The target is a PAS domain-containing protein from Limimonas halophila.

Target sequence: MLSWSGMTTARAVMTVLNGPNPTQASTSGAAATASDDVVAEADLAAFLAYWRKLLAGDAWPRRADLDPVAIPRLLPHVMITKLTPDGRDRVRLAGTRIVDHLGFDPTGSDLHDDRDGRRFTDMCRRLNRHMYQAGAPIYAAGRHVSALGAARESREVVCPLSDSGDRADAAVRCVVFLGSNDPTAGRRDPAGEIVFVHPLALAA

Starting nanobody, numbered sequentially along the chain: QVQLQESGGGLVQAGGSLRLSCVASGRSISTDNMVWFRQAPGKERKFVAAINNVGTRYAESVKGRFTISRDNAKNTVHLQMNSLKPEDTAVYYCHSTNGITQESYWGKGTQVTVSS

Predicted starting complex, target first:
């Protein structure tokens, strides 16, 4: 794969996240249920900008540096995971839209215990690996099966955090779920597929 | 296994310059997250600068004075320290994190002493 996917895609992601029309995502997906998610891709760009402000002057932001008052509209779409010393991902916090999507509150659970591979939680585990490998925030999309059995797409920004101060040891993500919760709607896609991952610049 | 060896520390007058090197052996660090930390006596270890494939990052206290760089052919990371101040006095540690496994390694440190 030559530079097409690396360079062109990265520029396109930055344009979408920071451009004049960051919410111009297609509505042609007939599977989209009205008002299922009110957070748009413009809100993913706003989340990234917030995280970048916390980065100034320090290493990775700590979990304690996150201020819910600064991002109240995004909080339902946020999930925080902690990387354990043995390399596993444990959920520390999940917003209500993520809980609704999963059908249960994943707080306290270990993402590596999900054996299905088609669920959003396994997608989170795999995208966390991409973020830690990049050593940078990522913009990513994946396909998975919702709690109601519908094939859904998620788009998300995943940002590193550090409570230790010496390496990224936690992740905070903001997630938009696309498509319908109707299991009979739309085209069936292979569940569990990462659609794209784009590392993002550390500073604006 | 990665082994990290720092060099280039020493005694320097305020306003002077030093260049630290961190040579890695055992495997390539070209895709690792490489970080310099420093620790003054009795203080917590603090972030100084980092480099990876995405870019570089600096602590506010060193921005504009220090430059991190990487020489992949020599498996080495450098820290160019200019306009040194007595508050820069510390043991400087090199740290690597494998982006795939998240395994991390510390060097043994090199002393930098800045006299007024």
């Amino acid at each position: 794969m030559l530079s097409w996917s690396g360079m062109t895609t990265a520029r396109a992601v930055m344009t979408v996240l920071n451009g004049p029309n960051p919410t111009q995502a297609s509505t042609s997906g007939a599977a989209a249920t009205a008002s299922d998610d009110v957070v748009a891709e413009a809100d993913l760009a706003a989340f990234l900008a917030y995280w970048r402000k916390l980065l100034a002057g320090d290493a990775w932001p700590r979990r304690a540096d996150l201020d819910p008052v600064a991002i109240p509209r995004l909080l339902p779409h946020v999930m925080i995971t902690k990387l354990t010393p043995d390399g596993r991902d444990r959920v520390r916090l999940a917003g209500t839209r993520i809980v609704d999507h999963l059908g249960f509150d994943p707080t306290g659970s270990d993402l590596h215990d999900d054996r299905d591979g088609r669920r959003f939680t396994d997608m989170c585990r795999r995208l966390n690996r991409h973020m830690y490998q990049a050593g940078a925030p990522i913009y990513a999309a994946g396909r998975h099966v919702s709690a109601l059995g519908a094939a859904r797409e998620s788009r998300e920004v995943v940002c590193p955090l550090s409570d230790s101060g010496d390496r990224a040891d936690a992740a905070v993500r903001c997630v938009v779920f696309l498509g319908s919760n109707d299991p009979t709607a739309g085209r069936r896609d292979p569940a569990g597929e990462i659609v794209f991952v784009h590392p993002l610049a550390l500073a604006a | 296994q990665v082994q990290l060896q720092e060099s280039g520390g020493g005694l320097v007058q305020a306003g002077g310059s030093l260049r630290l090197s961190c040579v890695a052996s055992g495997r390539s660090i070209s895709t690792d997250n490489m970080v310099w930390f420093r620790q003054a006596p009795g203080k917590e270890r603090k972030f100084v600068a980092a480099i990876n494939n995405v870019g570089t990052r600096y602590a506010e206290s060193v921005k504009g004075r220090f430059t991190i760089s990487r020489d992949n052919a020599k498996n080495t990371v450098h820290l160019q320290m200019n306009s040194l101040k007595p508050e820069d006095t510390a043991v400087y540690y090199c740290h690597s994190t494998n982006g795939i496994t998240q395994e991390s390694y510390w060097g043994k440190g090199t002393q930098v002493t800045v006299s007024s």

Every structure and binding outcome here is computed, and none has been measured.

## Step 1: N33I/I100E

The swaps replace Asn33 in the binder's CDR1 and Ile100 in CDR3, whose contacts are unknown because the starting design has no reliable pose. The variant is more likely to bind, by the model, and becomes the baseline. Ile33 packs against the target's Trp60, Ala134 and Gly135, while Glu100 only grazes its Gln133. A nonpolar anchor at 33 is a plausible explanation, though neither swap is tested alone.

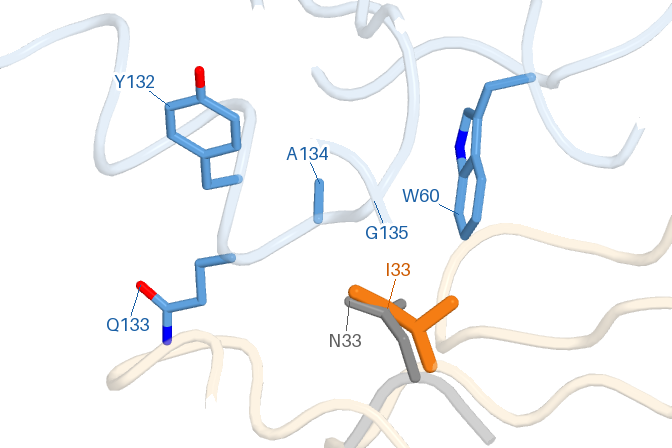
N33I beside target Trp60, Ala134 and Gly135, with the old side chain gray, the new one orange and target residues blue. Only one of the repeated predictions is pictured each time, with dashes for its possible hydrogen bonds; the text counts only contacts that most of the models share.

## Step 2: D32N/V54Y

Binder Asp32 has no lasting contact, and Val54 in CDR2 rests on the target's Pro199. Predicted affinity is lower, and the baseline stays. The pose becomes uncertain, so the contacts cannot show which swap is responsible.

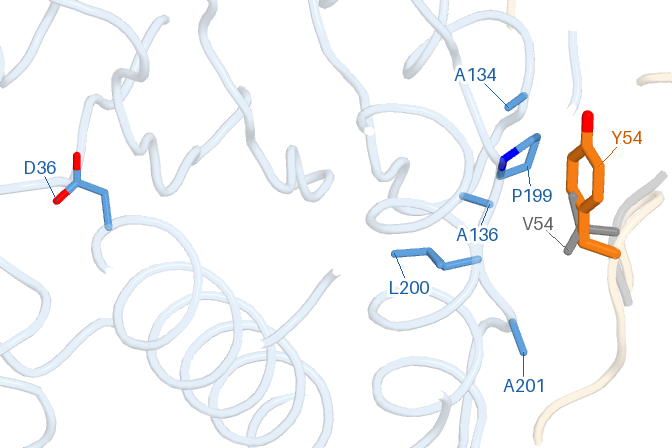
V54Y near target Ala134, Pro199 and Leu200.

## Step 3: V54L/G99K

Val54 changes again, along with the binder's Gly99, which forms a backbone-to-backbone hydrogen bond with target Gln133. This variant scores far below the baseline. No dependable pose emerges, perhaps because a long, charged lysine fits poorly where glycine lay against the target.

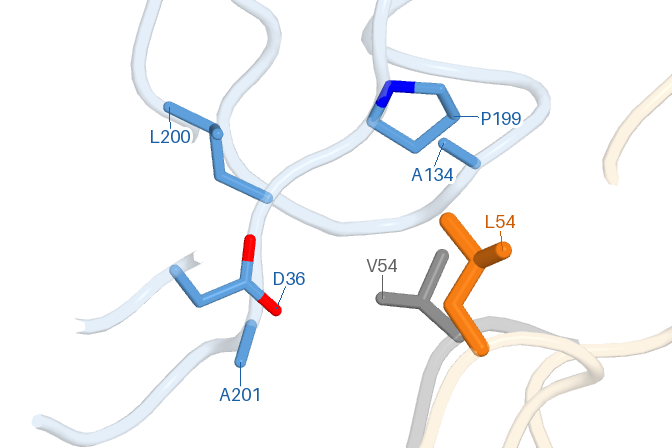
V54L laid onto the earlier pose, near target Pro199 and Leu200.

## Step 4: N53Y/S104R

The binder's Asn53 makes no stable contact, and its Ser104 just brushes target Arg167. A much weaker binder is expected, and the baseline holds. The model cannot place the variant reliably; one possible cause is repulsion between the new arginine and Arg167.

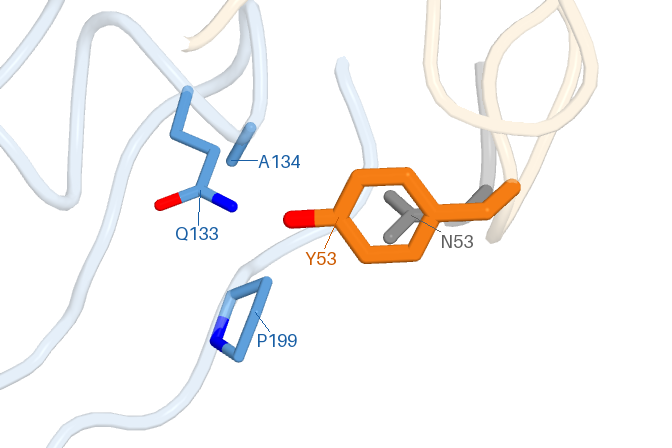
N53Y laid onto the earlier pose, near target Gln133, Ala134 and Pro199.

## Step 5: T31N/I33N/Q102G

Binder Thr31 grazes target Gln133, and Ile33 covers the target's Trp60 patch. Gln102, in CDR3, packs on target Leu83 and Tyr132 and hydrogen-bonds to the latter's backbone. By the model, binding is far less likely, and the swaps are dropped. The pose is lost, probably because two packing side chains are removed at once.

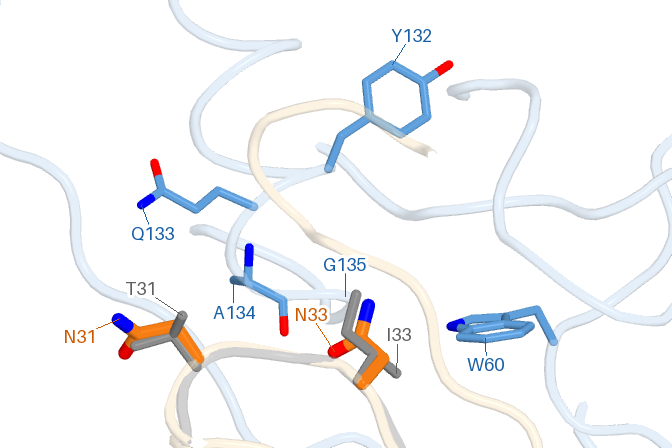
I33N and T31N laid onto the earlier pose, near target Trp60, Gln133 and Ala134.

## Step 6: D32N/N53A/Q102L

Of these binder residues, only Gln102 holds steadily to the target, at Leu83 and Tyr132. The variant falls far below the baseline in predicted affinity and has no settled pose. Leucine can pack but cannot make glutamine's side-chain hydrogen bond, which may matter here.

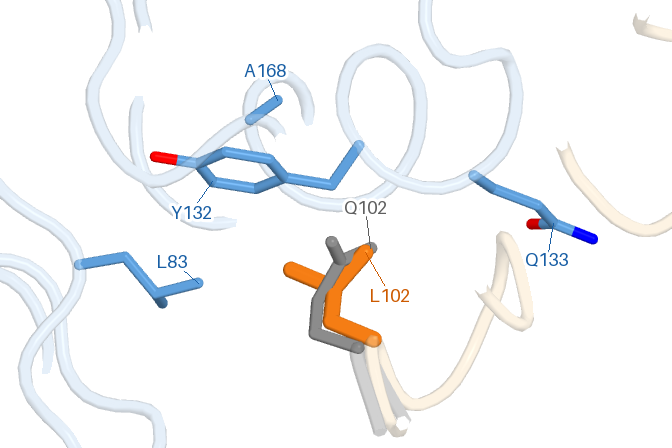
Q102L laid onto the earlier pose, near target Leu83 and Tyr132.

## Step 7: T97G/G99I/S104A

All three swaps lie in CDR3. Thr97 lightly touches target Asp166 and Arg167, Ser104 also skims Arg167, and Gly99 bonds to target Gln133. The design is expected to be a much weaker binder and is discarded. Its pose is unresolved; a branched residue at 99 or a flexible glycine at 97 could disturb the loop.

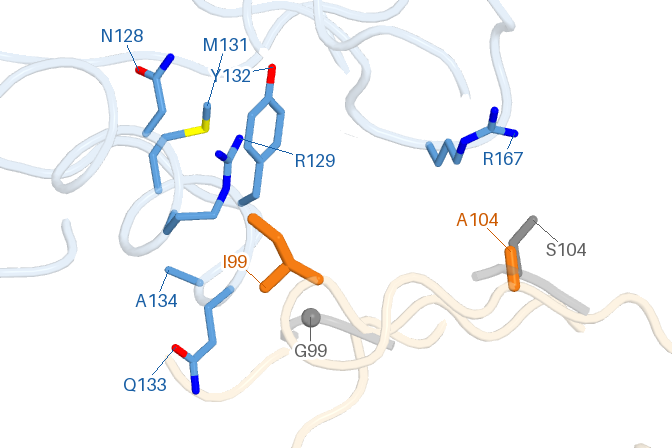
G99I and S104A laid onto the earlier pose, near target Tyr132, Gln133 and Arg167.

## Step 8: N52Q/N53D

In CDR2, Asn52 hydrogen-bonds to the backbone of target Ala134, while Asn53 has no regular partner. The pair scores far below the baseline, with no credible pose. Glutamine's extra methylene may put the amide out of register, although the added charge at 53 could also contribute.

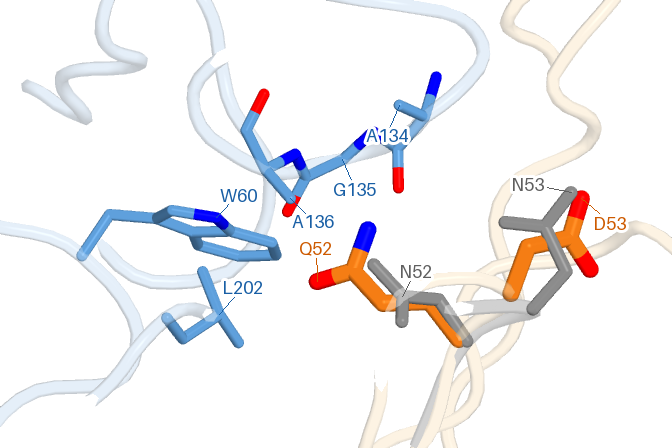
N52Q and N53D laid onto the earlier pose, near target Ala134 and Gly135.

## Step 9: I33F/R57W/G99N

Besides Ile33 and Gly99, this step changes Arg57 in CDR2, which hydrogen-bonds to the backbone of target Leu55, Asp58 and Ala59 and packs on Leu55, Ala59 and Leu202. The model finds binding much less likely, so the baseline remains. No clear pose survives. Tryptophan cannot reproduce arginine's spread of hydrogen bonds, but three altered contact sites leave the cause open.

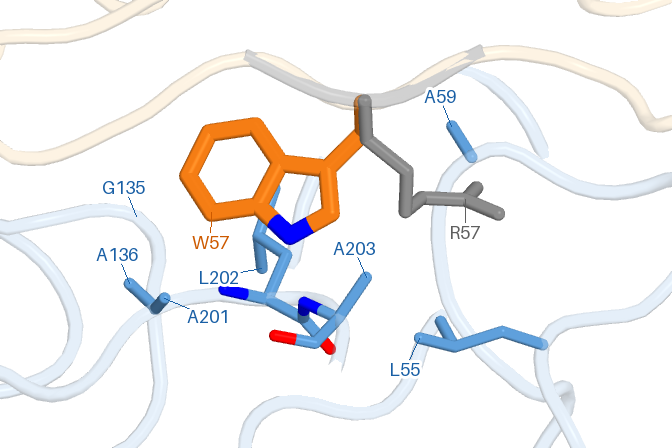
R57W laid onto the earlier pose, near target Leu55, Ala59 and Leu202.

## Step 10: R57S/Q102N

Shorter polar residues replace the binder's Arg57, which reaches the target's Asp58 loop, and Gln102, which reaches its Tyr132. Predicted affinity is far lower, and neither swap is kept. The pose is again uncertain, plausibly because the new side chains fall short of those partners.

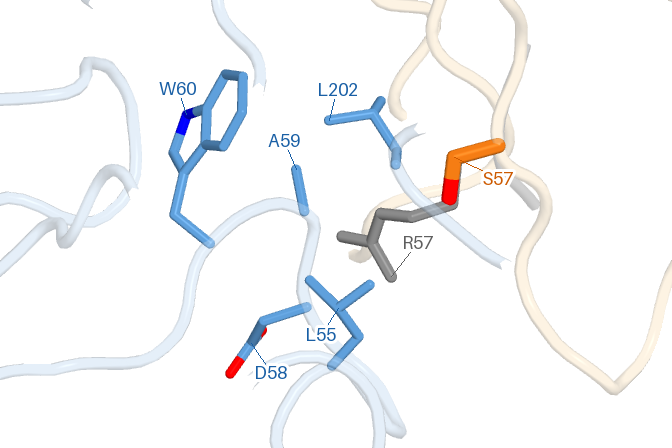
R57S near target Leu55, Asp58 and Ala59.

## Step 11: V54Y/G99Y

Tyrosines replace binder Val54, on target Pro199, and Gly99, bonded to target Gln133. The variant is expected to be a much stronger binder and becomes the baseline.

The pose shifts. Tyr99 packs on target Leu83 and Tyr132 and hydrogen-bonds to the Ala168 backbone, while Tyr54 lies on target Gln133 and Ala134. Binder Gln102 now meets target Gly87 and Arg167, and Asn52 bonds to the target's Gln133 backbone. Ile33 leaves target Trp60 and Gly135, and Arg57 stops packing on target Leu55.

Since V54Y also appeared in the weaker variant of step 2, Tyr99 is the likelier driver, though the two may cooperate. Unlike lysine, isoleucine or asparagine, it offers a broad ring tipped with a hydroxyl.

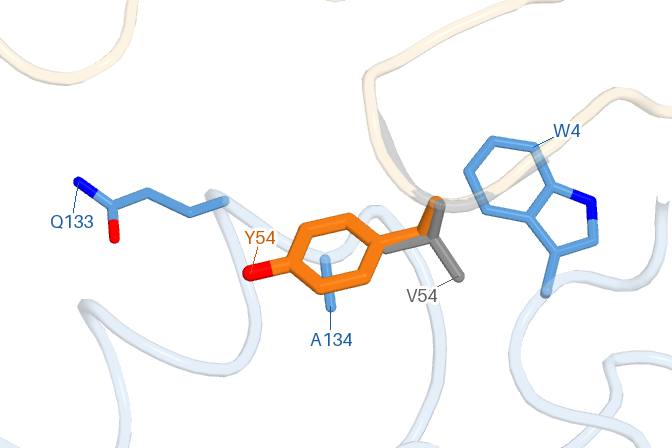
V54Y near target Gln133 and Ala134, with the old binder laid onto the new pose.

## Step 12: T31N/R57K

Binder Thr31 now lacks a steady contact, while Arg57 bonds to the backbone of target Asp58 and Ala59 and packs on Leu202. Predicted affinity is essentially unchanged, and the baseline stays. Asn31 remains unengaged. Lys57 bonds to the backbone of target Ala59 and Gly135 and keeps the Leu202 contact, suggesting that either long, basic side chain can serve. Binder Thr97 loses its packing on target Arg167.

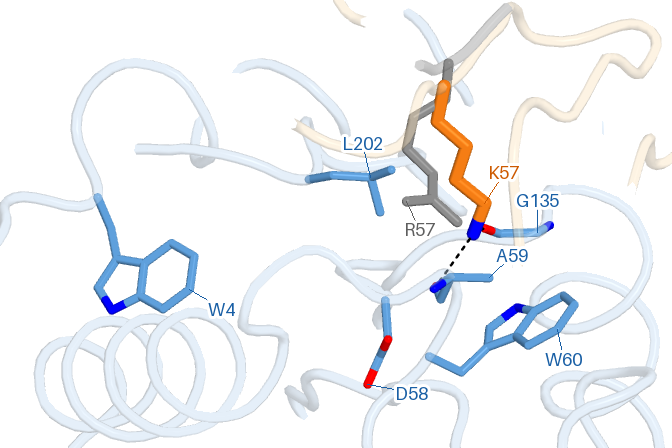
R57K near target Asp58, Ala59, Gly135 and Leu202.

## Step 13: D32N/N98D/Q102S

The binder's Asp32 and Asn98 have no consistent partners; its Gln102 packs on target Asp86 and Gly87 and bonds to Arg167. The variant scores above the baseline and replaces it.

Ser102 hydrogen-bonds to the backbone of target Gly87 and, through its own backbone, to Arg167. Asn32 barely reaches target Gln133, and Asp98 stays free. Binder Ile33 gains a backbone bond with target Gln133 and packing on Ala134 and Gly135, while Asn52 loses its Gln133 bond and Tyr54 leaves Ala134. With Tyr99 occupying glutamine's earlier site, a small polar residue may now suit position 102, though no swap is isolated.

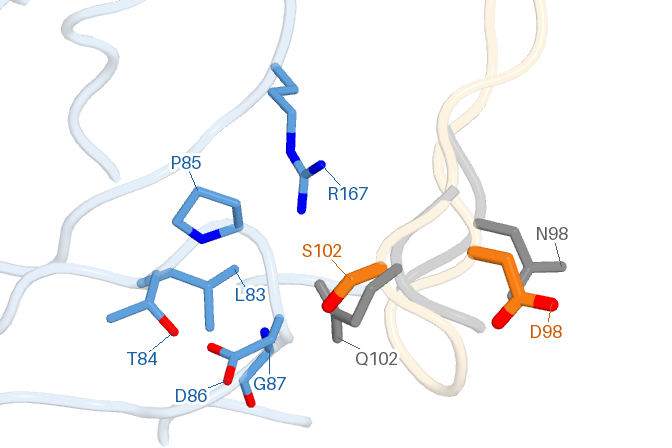
Q102S and N98D, with target Asp86, Gly87 and Arg167.

## Step 14: Y54W/T56E/Y99F

Binder Tyr54 now sits on target Pro199, Thr56 skims target Leu202 and Ala203, and Tyr99 joins target Leu83, Tyr132 and Ala168. This design is far less likely to bind, by the model, and is set aside. It has no trustworthy pose. Phenylalanine lacks the hydroxyl that bonds to Ala168, a likely cost, though added bulk at 54 or charge at 56 may share the blame.

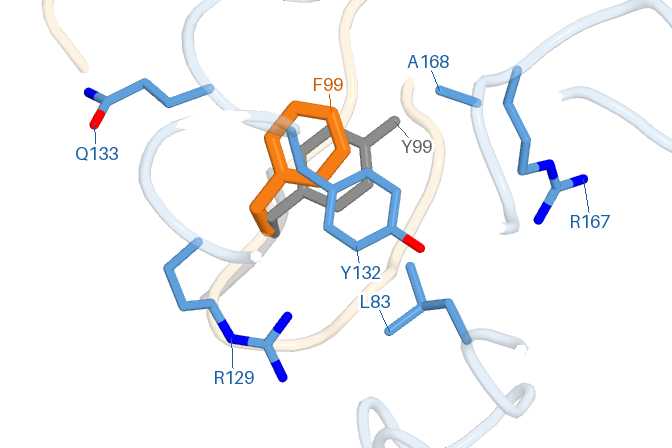
Y99F near target Leu83, Tyr132 and Ala168.

## Step 15: G55S/R57K/E103R

The binder's Gly55 grazes target Leu202, and Glu103 has no stable contact. Arg57 bonds to the backbone of target Asp58 and Ala59 and packs on Leu55, Ala59 and Leu202. Predicted affinity is higher, and all three swaps enter the baseline.

Ser55 packs on target Ala201 and hydrogen-bonds to the Leu202 backbone. Lys57 preserves both backbone bonds and packs on target Leu202 and Ala203, and binder Ile33 also reaches Leu202. Arg103 finds no steady partner. As R57K made little difference in step 12, serine's new hold on the target's tail is the most plausible cause.

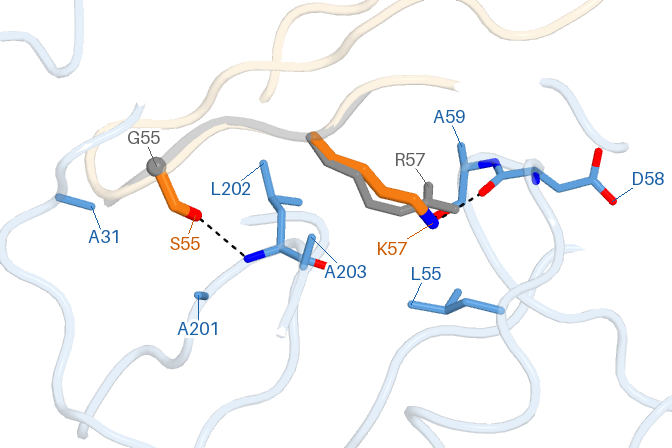
R57K and G55S near target Asp58, Ala59, Ala201 and Leu202, with the old binder laid onto the new pose.

## Step 16: S55P/E100D

Binder Ser55 holds target Ala201 and Leu202, whereas Glu100 only brushes target Gln133. A far weaker binder is expected, and the baseline is retained. The pose becomes unreliable, perhaps because proline removes the hydroxyl and constrains the CDR2 turn.

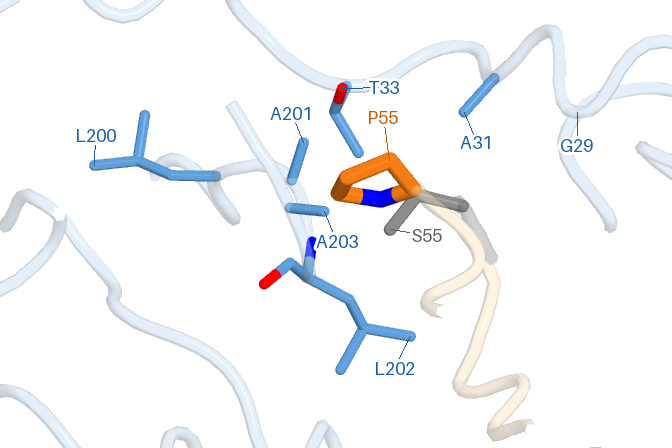
S55P laid onto the earlier pose, near target Ala201 and Leu202.

## The final design

The best design comes from step 15. It has a confidently modelled interface and far higher predicted affinity than the start, and carries D32N/N33I/V54Y/G55S/R57K/N98D/G99Y/I100E/Q102S/E103R.

Final sequence: QVQLQESGGGLVQAGGSLRLSCVASGRSISTNIMVWFRQAPGKERKFVAAINNYSTKYAESVKGRFTISRDNAKNTVHLQMNSLKPEDTAVYYCHSTDYETSRSYWGKGTQVTVSS

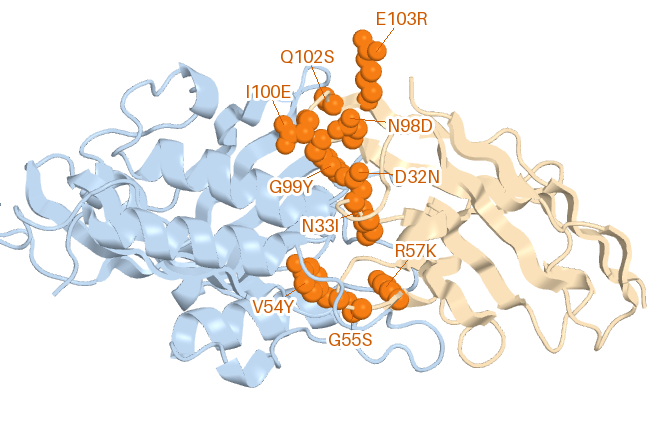
The final complex, with the target pale blue, the binder pale orange and side chains that differ from the start as orange spheres.

## What the target wants

The predictions favor a binder that pairs nonpolar packing with hydrogen bonds to the target's exposed backbone. In CDR3, they favor tyrosine at 99, against target Leu83, Tyr132 and Ala168, and serine at 102, which finally bonds to target Pro85 and Arg167. Binder Ser104 also bonds to Arg167, while His95 and framework Phe37 and Trp106 gather around target Asp166.

In CDR1, an aliphatic Ile33 covers target Ala134, Gly135 and Leu202. CDR2 is best served by Asn52 at target Ala134, Tyr54 on Pro199, a small hydrogen-bonding residue at 55, and lysine or arginine at 57. The last reaches the backbone of target Asp58 and Ala59, residues on which framework Phe47 also packs.

The predictions argue against shortening residue 57, lengthening Asn52, removing Tyr99's hydroxyl, or placing proline at 55 or arginine at 104. Each warning comes from combined swaps, and steps 2, 11 and 13 show that swaps from a weaker variant can still belong in a stronger one.